# An antibody Fv against SAG0778

The target was the UPF0213 protein SAG0778 from Streptococcus agalactiae serotype V.

Target sequence: MIKVPAYMYVLECSDGTLYTGYTTDVKRRLNTHNTGKGAKYTRARLPVKLLYSEAFNSKQEAMRAEALFKQKTRQAKLTYIKQHKNEQ

Starting Fv, numbered sequentially along each chain: VH: QVQLVQSGAEVKKPGASVKVSCKAFGYTFTDYTIHWVRQAPGQGLEWVGWIFNLNGLTNYAQKFQGRVTMTRDTSISTAYMELSRLRSDDTAVYYCARENWGGTLLGIWGQGTMVTVSS VL: DIQMTQSPSSVSASVGDRVTIACRASESTNSSLNWYQQRPGKAPQLLIYAEILLASGVPSRFSGSGSGTDFTLTINSLQPEDFATYYCQQRSKKLYTFGGGTKLEIK

A model of the two together, with the target as the first chain:
């Protein structure tokens, strides 16, 4: 049984704010954002850059991670990224 | 292997224009933004602007609005900064720098181009 | 228009010392704050991004902290290679602003 990975990802927008999403293909989704075909929030704040991504075993798990991450304050988001980036 | 290589030093008179080039190697040029940052002798860093190489979207510091134009040629992976109506206080080293993926901002810098404006 | 004020403008310190450099923004935004190191005669190099995240290859003796308008760079146990000029830089509304710099000199 082959699992297709899903990702929670975090973008830094052109104004310095953070955007959280999920996808099965981080590079393709980033390109969608930067061509103006993504979310309304990011379209107003181009270009966007990938700050962090994390793989999950399912789309459901990635979506849950995205929802929980969105509830964090900016400082909590950045602290989380610092801890998990060091773990790879 | 990833690097930015800038054009050579320039000496200009007041009122002239200068165009500095920044050629990218070792990565997909259109995936990244190039910034231009200058540094007058003995002074701090001053941001001039950025260009997003995918679509040519630009943003300039207000101080340079109307005098600076940033362009790129994706076929040769090269970004350009042109500054017009030069004055003596434009004398500086001009750097190009790439924004990196993964939240590392301005992690790859060119070697700098000295532009001297003397009357 | 965001203005960035660094303090001190220079500091003398010895190898092994702990040094703290401050950066203050003129207004609070949910924007990114970065730190750069520039050794004499060289291009700047990224040290810290998004207030607290170390750039690849940067030693753990460097740390960033702060939020809102007040940010700090701390260097624990200074090494000879750390004597350089340090710049903070903030990103807001598609604009970038550098602080005036802090020159760290050997005592």
């Amino acid at each position: 049984m082959i699992k297709v990975p899903a990702y929670m990802y975090v973008l830094e927008c052109s104004d310095g704010t953070l955007y959280t999403g999920y996808t099965t293909d981080v590079k393709r989704r980033l390109n969608t954002h930067n061509t103006g075909k993504g979310a309304k929030y990011t379209r107003a704040r181009l270009p966007v850059k990938l700050l962090y991504s994390e793989a999950f075993n399912s789309k459901q798990e990635a979506m849950r991670a995205e929802a929980l991450f969105k509830q964090k304050t900016r400082q909590a988001k950045l602290t989380y990224i610092k801890q998990h980036k060091n773990e790879q | 292997q990833v690097q930015l290589v800038q054009s050579g030093a320039e000496v200009k008179k007041p009122g002239a224009s200068v165009k500095v080039s920044c050629k990218a190697f070792g990565y997909t040029f259109t995936d990244y933004t190039i910034h231009w940052v200058r540094q007058a002798p003995g002074q701090g860093l001053e941001w001039v602007g950025w260009i997003f190489n995918l679509n040519g979207l630009t943003n300039y510091a207000q101080k340079f609005q109307g005098r600076v134009t940033m362009t790129r040629d994706t076929s040769i992976s090269t970004a350009y900064m042109e500054l017009s109506r030069l004055r003596s206080d434009d004398t500086a080293v001009y750097y190009c720098a790439r924004e990196n993926w993964g939240g590392t901002l301005l992690g790859i810098w060119g070697q700098g181009t000295m532009v001297t404006v003397s009357s | 228009d965001i203005q960035m004020t660094q303090s001190p403008s220079s500091v003398s310190a010895s190898v092994g010392d702990r040094v703290t450099i401050a950066c203050r923004a003129s207004e609070s935004t949910n924007s990114s704050l970065n730190w750069y190191q520039q050794r004499p005669g060289k291009a700047p190099q990224l040290l810290i991004y998004a207030e607290i995240l170390l750039a690849s290859g940067v030693p753990s003796r460097f740390s960033g902290s702060g939020s809102g308008t007040d940010f700090t760079l701390t260097i624990n146990s200074l090494q000879p290679e750390d004597f350089a000029t340090y710049y903070c830089q903030q990103r807001s509304k598609k604009l970038y602003t550098f602080g005036g710099g802090t020159k760290l000199e050997i005592k």

All structures and effects on binding described here were computed, and none was checked by experiment.

## Around target K49 and P47

The first round made VH E99→Y, replacing a glutamate that lay against target K49 and formed a salt bridge with it. The modelled interface deteriorated. No reliable pose emerged, so the cause was uncertain, though lost charge pairing and added bulk were both plausible.

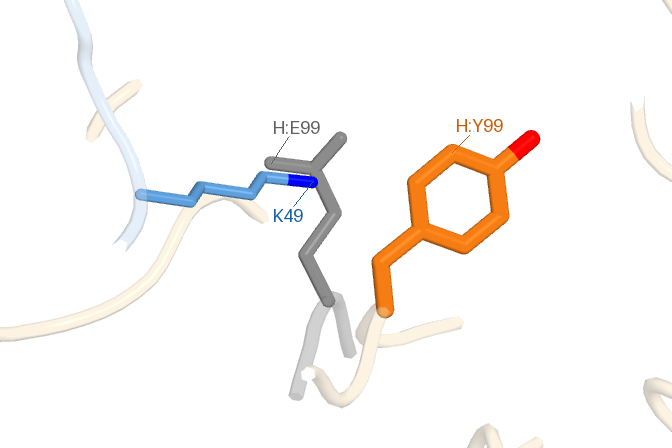
VH E99→Y beside target K49, with the old side chain gray, the new one orange and the target blue. These views use one predicted model apiece and draw its polar contacts as dashes; the discussion ignores those that don't recur across predictions.

Next came VH F52→Y, on a ring that rested against target N34 and P47. The modelled interface was essentially unchanged. Tyrosine kept both contacts amid gains and losses elsewhere, suggesting that its hydroxyl added little.

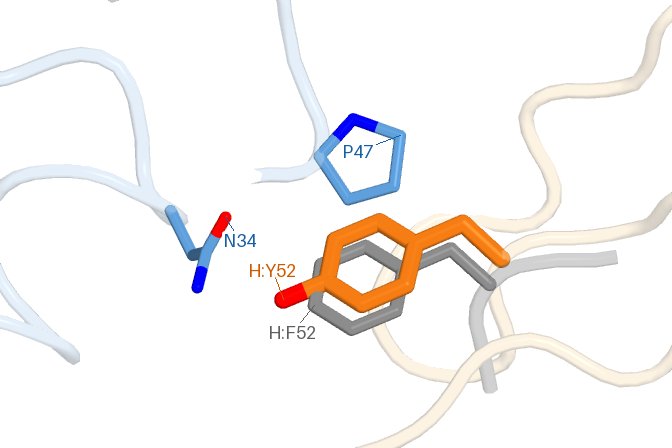
VH F52→Y with target N34 and P47.

## The target's S14 loop and flanking helices

VL R91→W removed an arginine that touched target S14, paired with E12 and hydrogen-bonded to the C13 backbone, but also sat near the like charge of K49. This left the modelled interface about level. Tryptophan contacted all four residues and bonded to the target's S14 backbone, perhaps making up for the salt bridge.

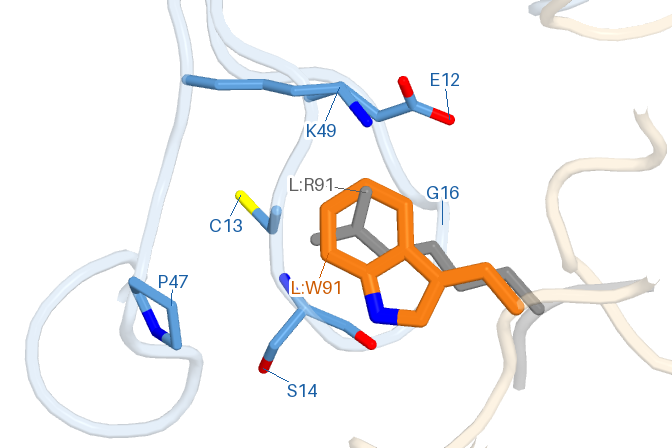
VL R91→W among target E12, C13, S14 and K49.

VH L54→S shortened a CDR-H2 side chain that leaned on target helix residues N34 and T35. The modelled interface worsened. The complex could not be placed with confidence, but serine was probably too short to cover that patch.

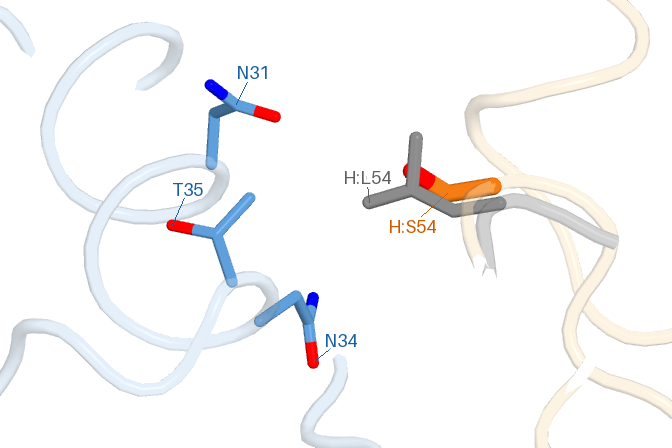
VH L54→S near target N31, N34 and T35.

The following round combined VH G103→I + VL E51→D. The glycine had grazed target L50 and L51, while the glutamate formed a salt bridge with target R74. Together they made no appreciable difference to the modelled interface. Aspartate preserved the bridge and touched target L78, whereas isoleucine found no lasting partner. CDR-H3 gained some packing elsewhere, but VH E99 lost target K49, so opposing effects may have cancelled.

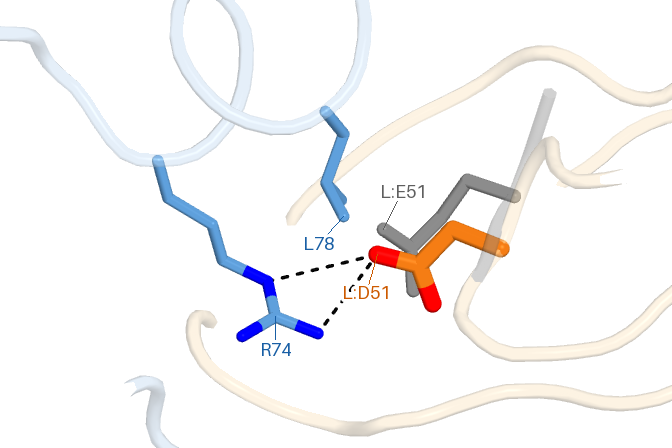
VL E51→D with target R74 and L78.

VL R91→F again replaced the arginine that linked target E12 and the C13 backbone. This time the modelled interface deteriorated sharply, leaving no trustworthy pose. Since tryptophan had been tolerated, bulk alone was an unlikely cause. More probably, the position needed a side-chain hydrogen bond donor, which phenylalanine lacks. The starting design remained the running best.

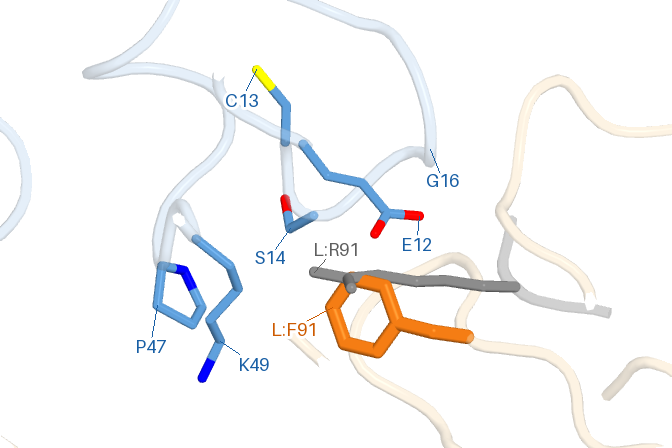
VL R91→F among target E12, C13, S14 and K49.

## CDR-H3 and CDR-L3

VH N100→G removed a CDR-H3 side chain that had no consistent contact with the target. The modelled interface improved, and this design became the running best. Glycine made no steady contact either, although VL N30 now met target T17. Extra backbone freedom may have helped the loop settle, but the contacts did not establish that.

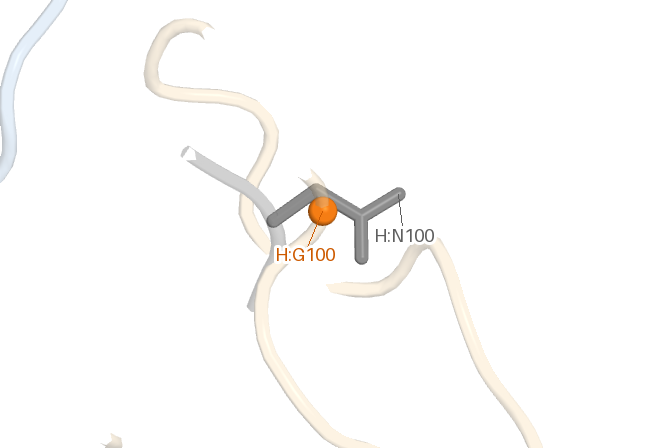
VH N100→G, with no target residue near enough to show.

In VL K94→R, the original lysine lay against target S14, and their backbones shared a hydrogen bond. The modelled interface held steady, and the substitution was set aside. Arginine retained both interactions, as might be expected where the main chain does much of the work. Among the shifts elsewhere, VH E99 lost its salt bridge, suggesting that this pairing was not indispensable.

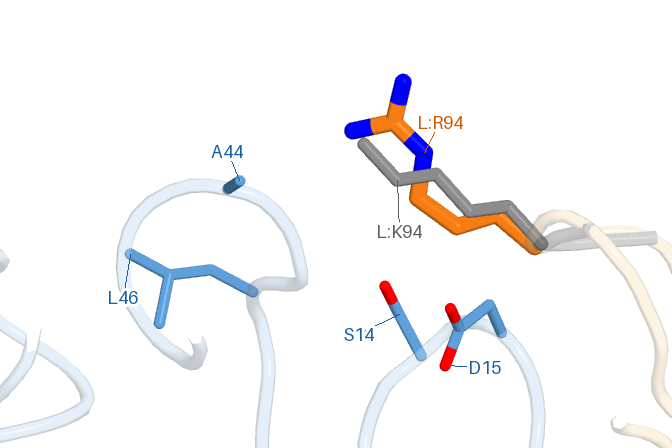
VL K94→R near target S14, D15, A44 and L46.

VL R91→Q changed an arginine that, in the running best, bonded to the backbones of target C13 and S14, paired with E12 and remained close to K49. The result was a better modelled interface, and glutamine was carried forward. It kept both backbone hydrogen bonds while giving up the salt bridge. A neutral amide probably supplied the useful donor without repelling target K49.

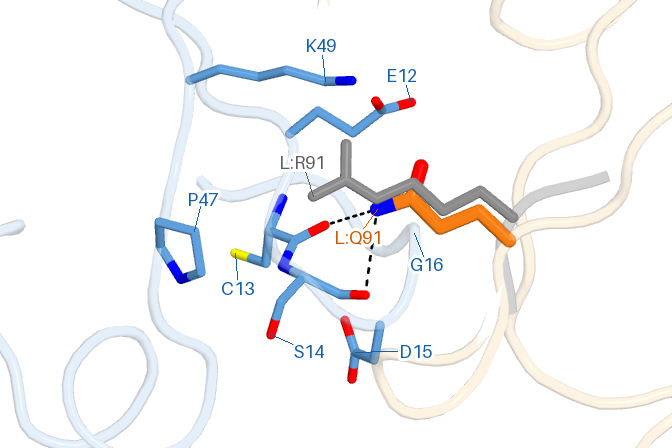
VL R91→Q with target E12, C13, S14 and K49.

## CDR-H2 and the S14 loop

VH L54→K + VL Q91→N altered both the leucine on target N34 and T35 and the glutamine bonded to target C13 and S14. The modelled interface neither improved nor deteriorated, so the pair was not kept. Lysine preserved the packing and added a hydrogen bond to target N31, while the shorter asparagine bonded only to S14. Their separate effects were unresolved, but lysine's long aliphatic stem may have stood in for leucine as serine could not.

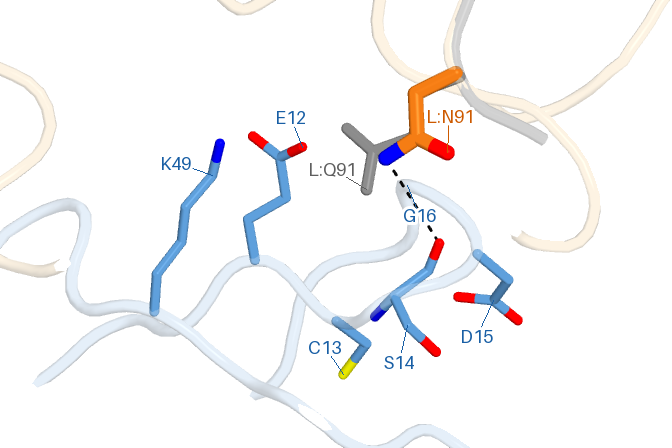
VL Q91→N beside target C13, S14 and their neighbours.

VH L57→Y put a ring where leucine had only brushed target L46. The modelled interface came out much the same, and leucine stayed. Tyrosine found no stable contact, which suggested a peripheral position.

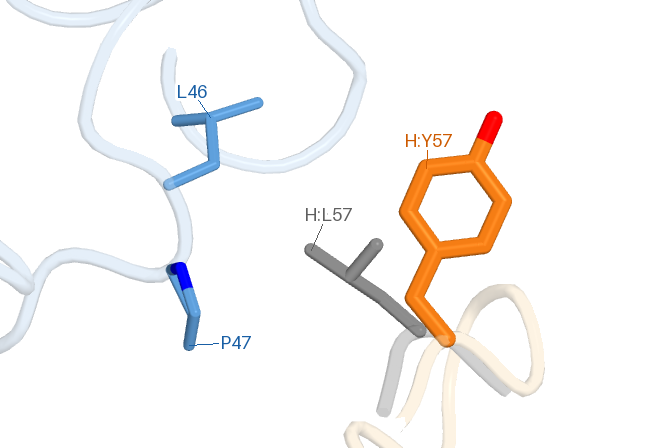
VH L57→Y near target L46 and P47.

## The tip of CDR-H3

VH G102→Y + VH G103→V gave side chains to adjacent glycines. The first had bonded through its backbone to target K85, which the second barely reached. The modelled interface improved, and both substitutions entered the running best.

Tyrosine settled against target K27, L30 and L50, while valine only skimmed L50. Neighbouring VH W101 gained contacts with target N31 and N34, along with a main-chain hydrogen bond to L50. Fuller coverage of this helix and strand was a likely explanation, although neither substitution was tested alone.

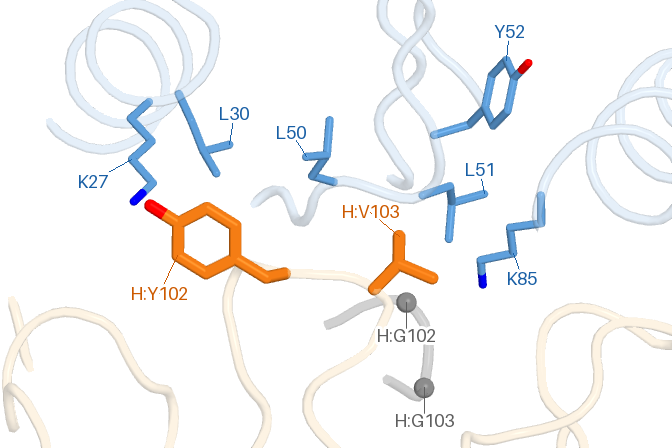
VH G102→Y + VH G103→V near target K27, L30, L50 and K85, with the old binder superimposed on the new pose.

## Along CDR-L3

VL K93→H replaced a lysine in glancing contact with target D15. The modelled interface deteriorated, and lysine was retained. Histidine touched the aspartate just as lightly, while VL N30 lost target T17 and VH gained some packing. Weaker electrostatic attraction from a mostly neutral histidine was possible, but the contacts gave no clear answer.

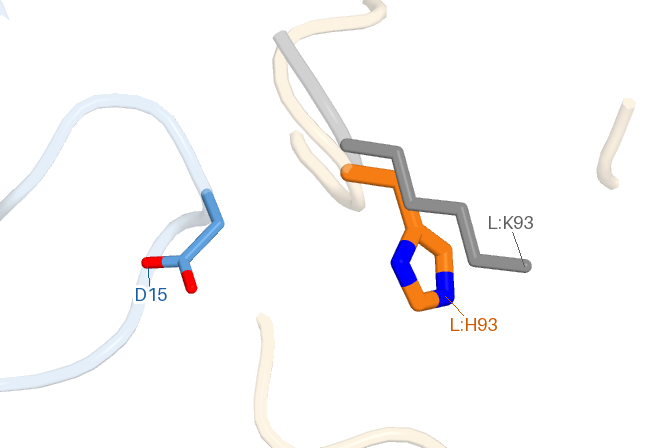
VL K93→H beside target D15.

VL Y96→R exchanged a tyrosine that had no persistent partner on the target. The modelled interface improved, making this the running best. The contacts did not explain why: arginine sat near the like charge of target K49, and VL K94 lost its backbone hydrogen bond to target S14.

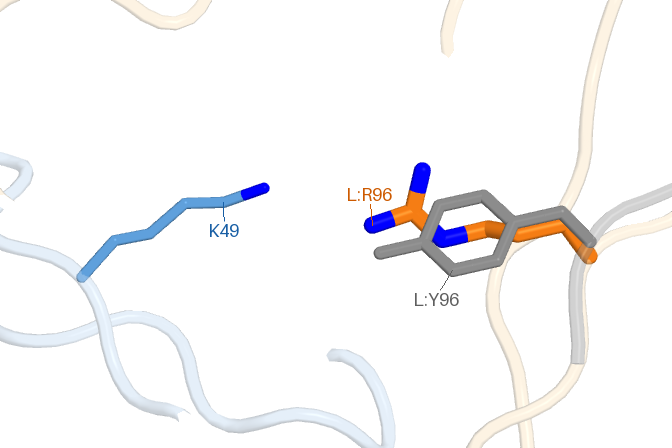
VL Y96→R beside target K49.

## The whole interface

The best design overall carried VH N100→G + VH G102→Y + VH G103→V + VL R91→Q + VL Y96→R. Its modelled interface was far better than the starting one and was predicted with confidence.

Final Fv: VH: QVQLVQSGAEVKKPGASVKVSCKAFGYTFTDYTIHWVRQAPGQGLEWVGWIFNLNGLTNYAQKFQGRVTMTRDTSISTAYMELSRLRSDDTAVYYCAREGWYVTLLGIWGQGTMVTVSS VL: DIQMTQSPSSVSASVGDRVTIACRASESTNSSLNWYQQRPGKAPQLLIYAEILLASGVPSRFSGSGSGTDFTLTINSLQPEDFATYYCQQQSKKLRTFGGGTKLEIK

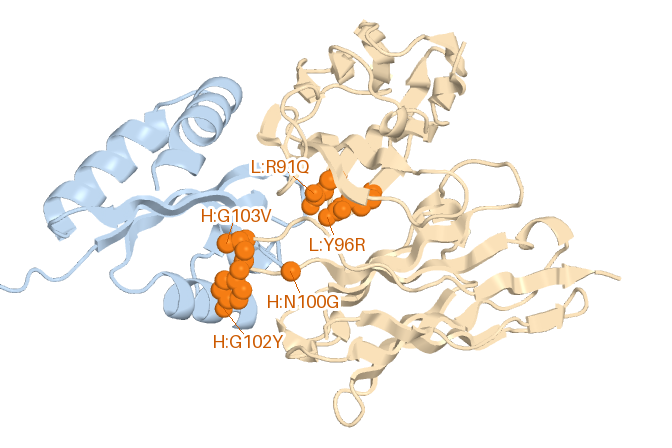
The final complex, with the target pale blue, the binder pale orange and the side chains that differ from the start as orange spheres.

On VH, the predictions favored aromatic coverage: VH W50 and F52 on target P47, and VH W101 and Y102 around target L30, with VH W101 also bonding to the target's L50 backbone. Glycine suited VH 100, and valine at VH 103 accompanied the tyrosine. VH 54 appeared to need enough length to reach target T35, and glutamate was preferred at VH 99, facing target K49.

On VL, the favored design kept hydrophobic VL I52 and L53 against the target helix bearing L78, I81 and K82, VL Y49 between target L51 and K85, and an acid at VL 51 opposite target R74. Of these, only the acid was varied. The clearest preference was for a donor at VL 91, ideally glutamine, reaching the backbone of target C13 and S14. Lysine at VL 93 and arginine at VL 96 were also favored, for less evident reasons. The predictions argued against a ring without a donor at VL 91, histidine at VL 93, serine at VH 54 and tyrosine at VH 99.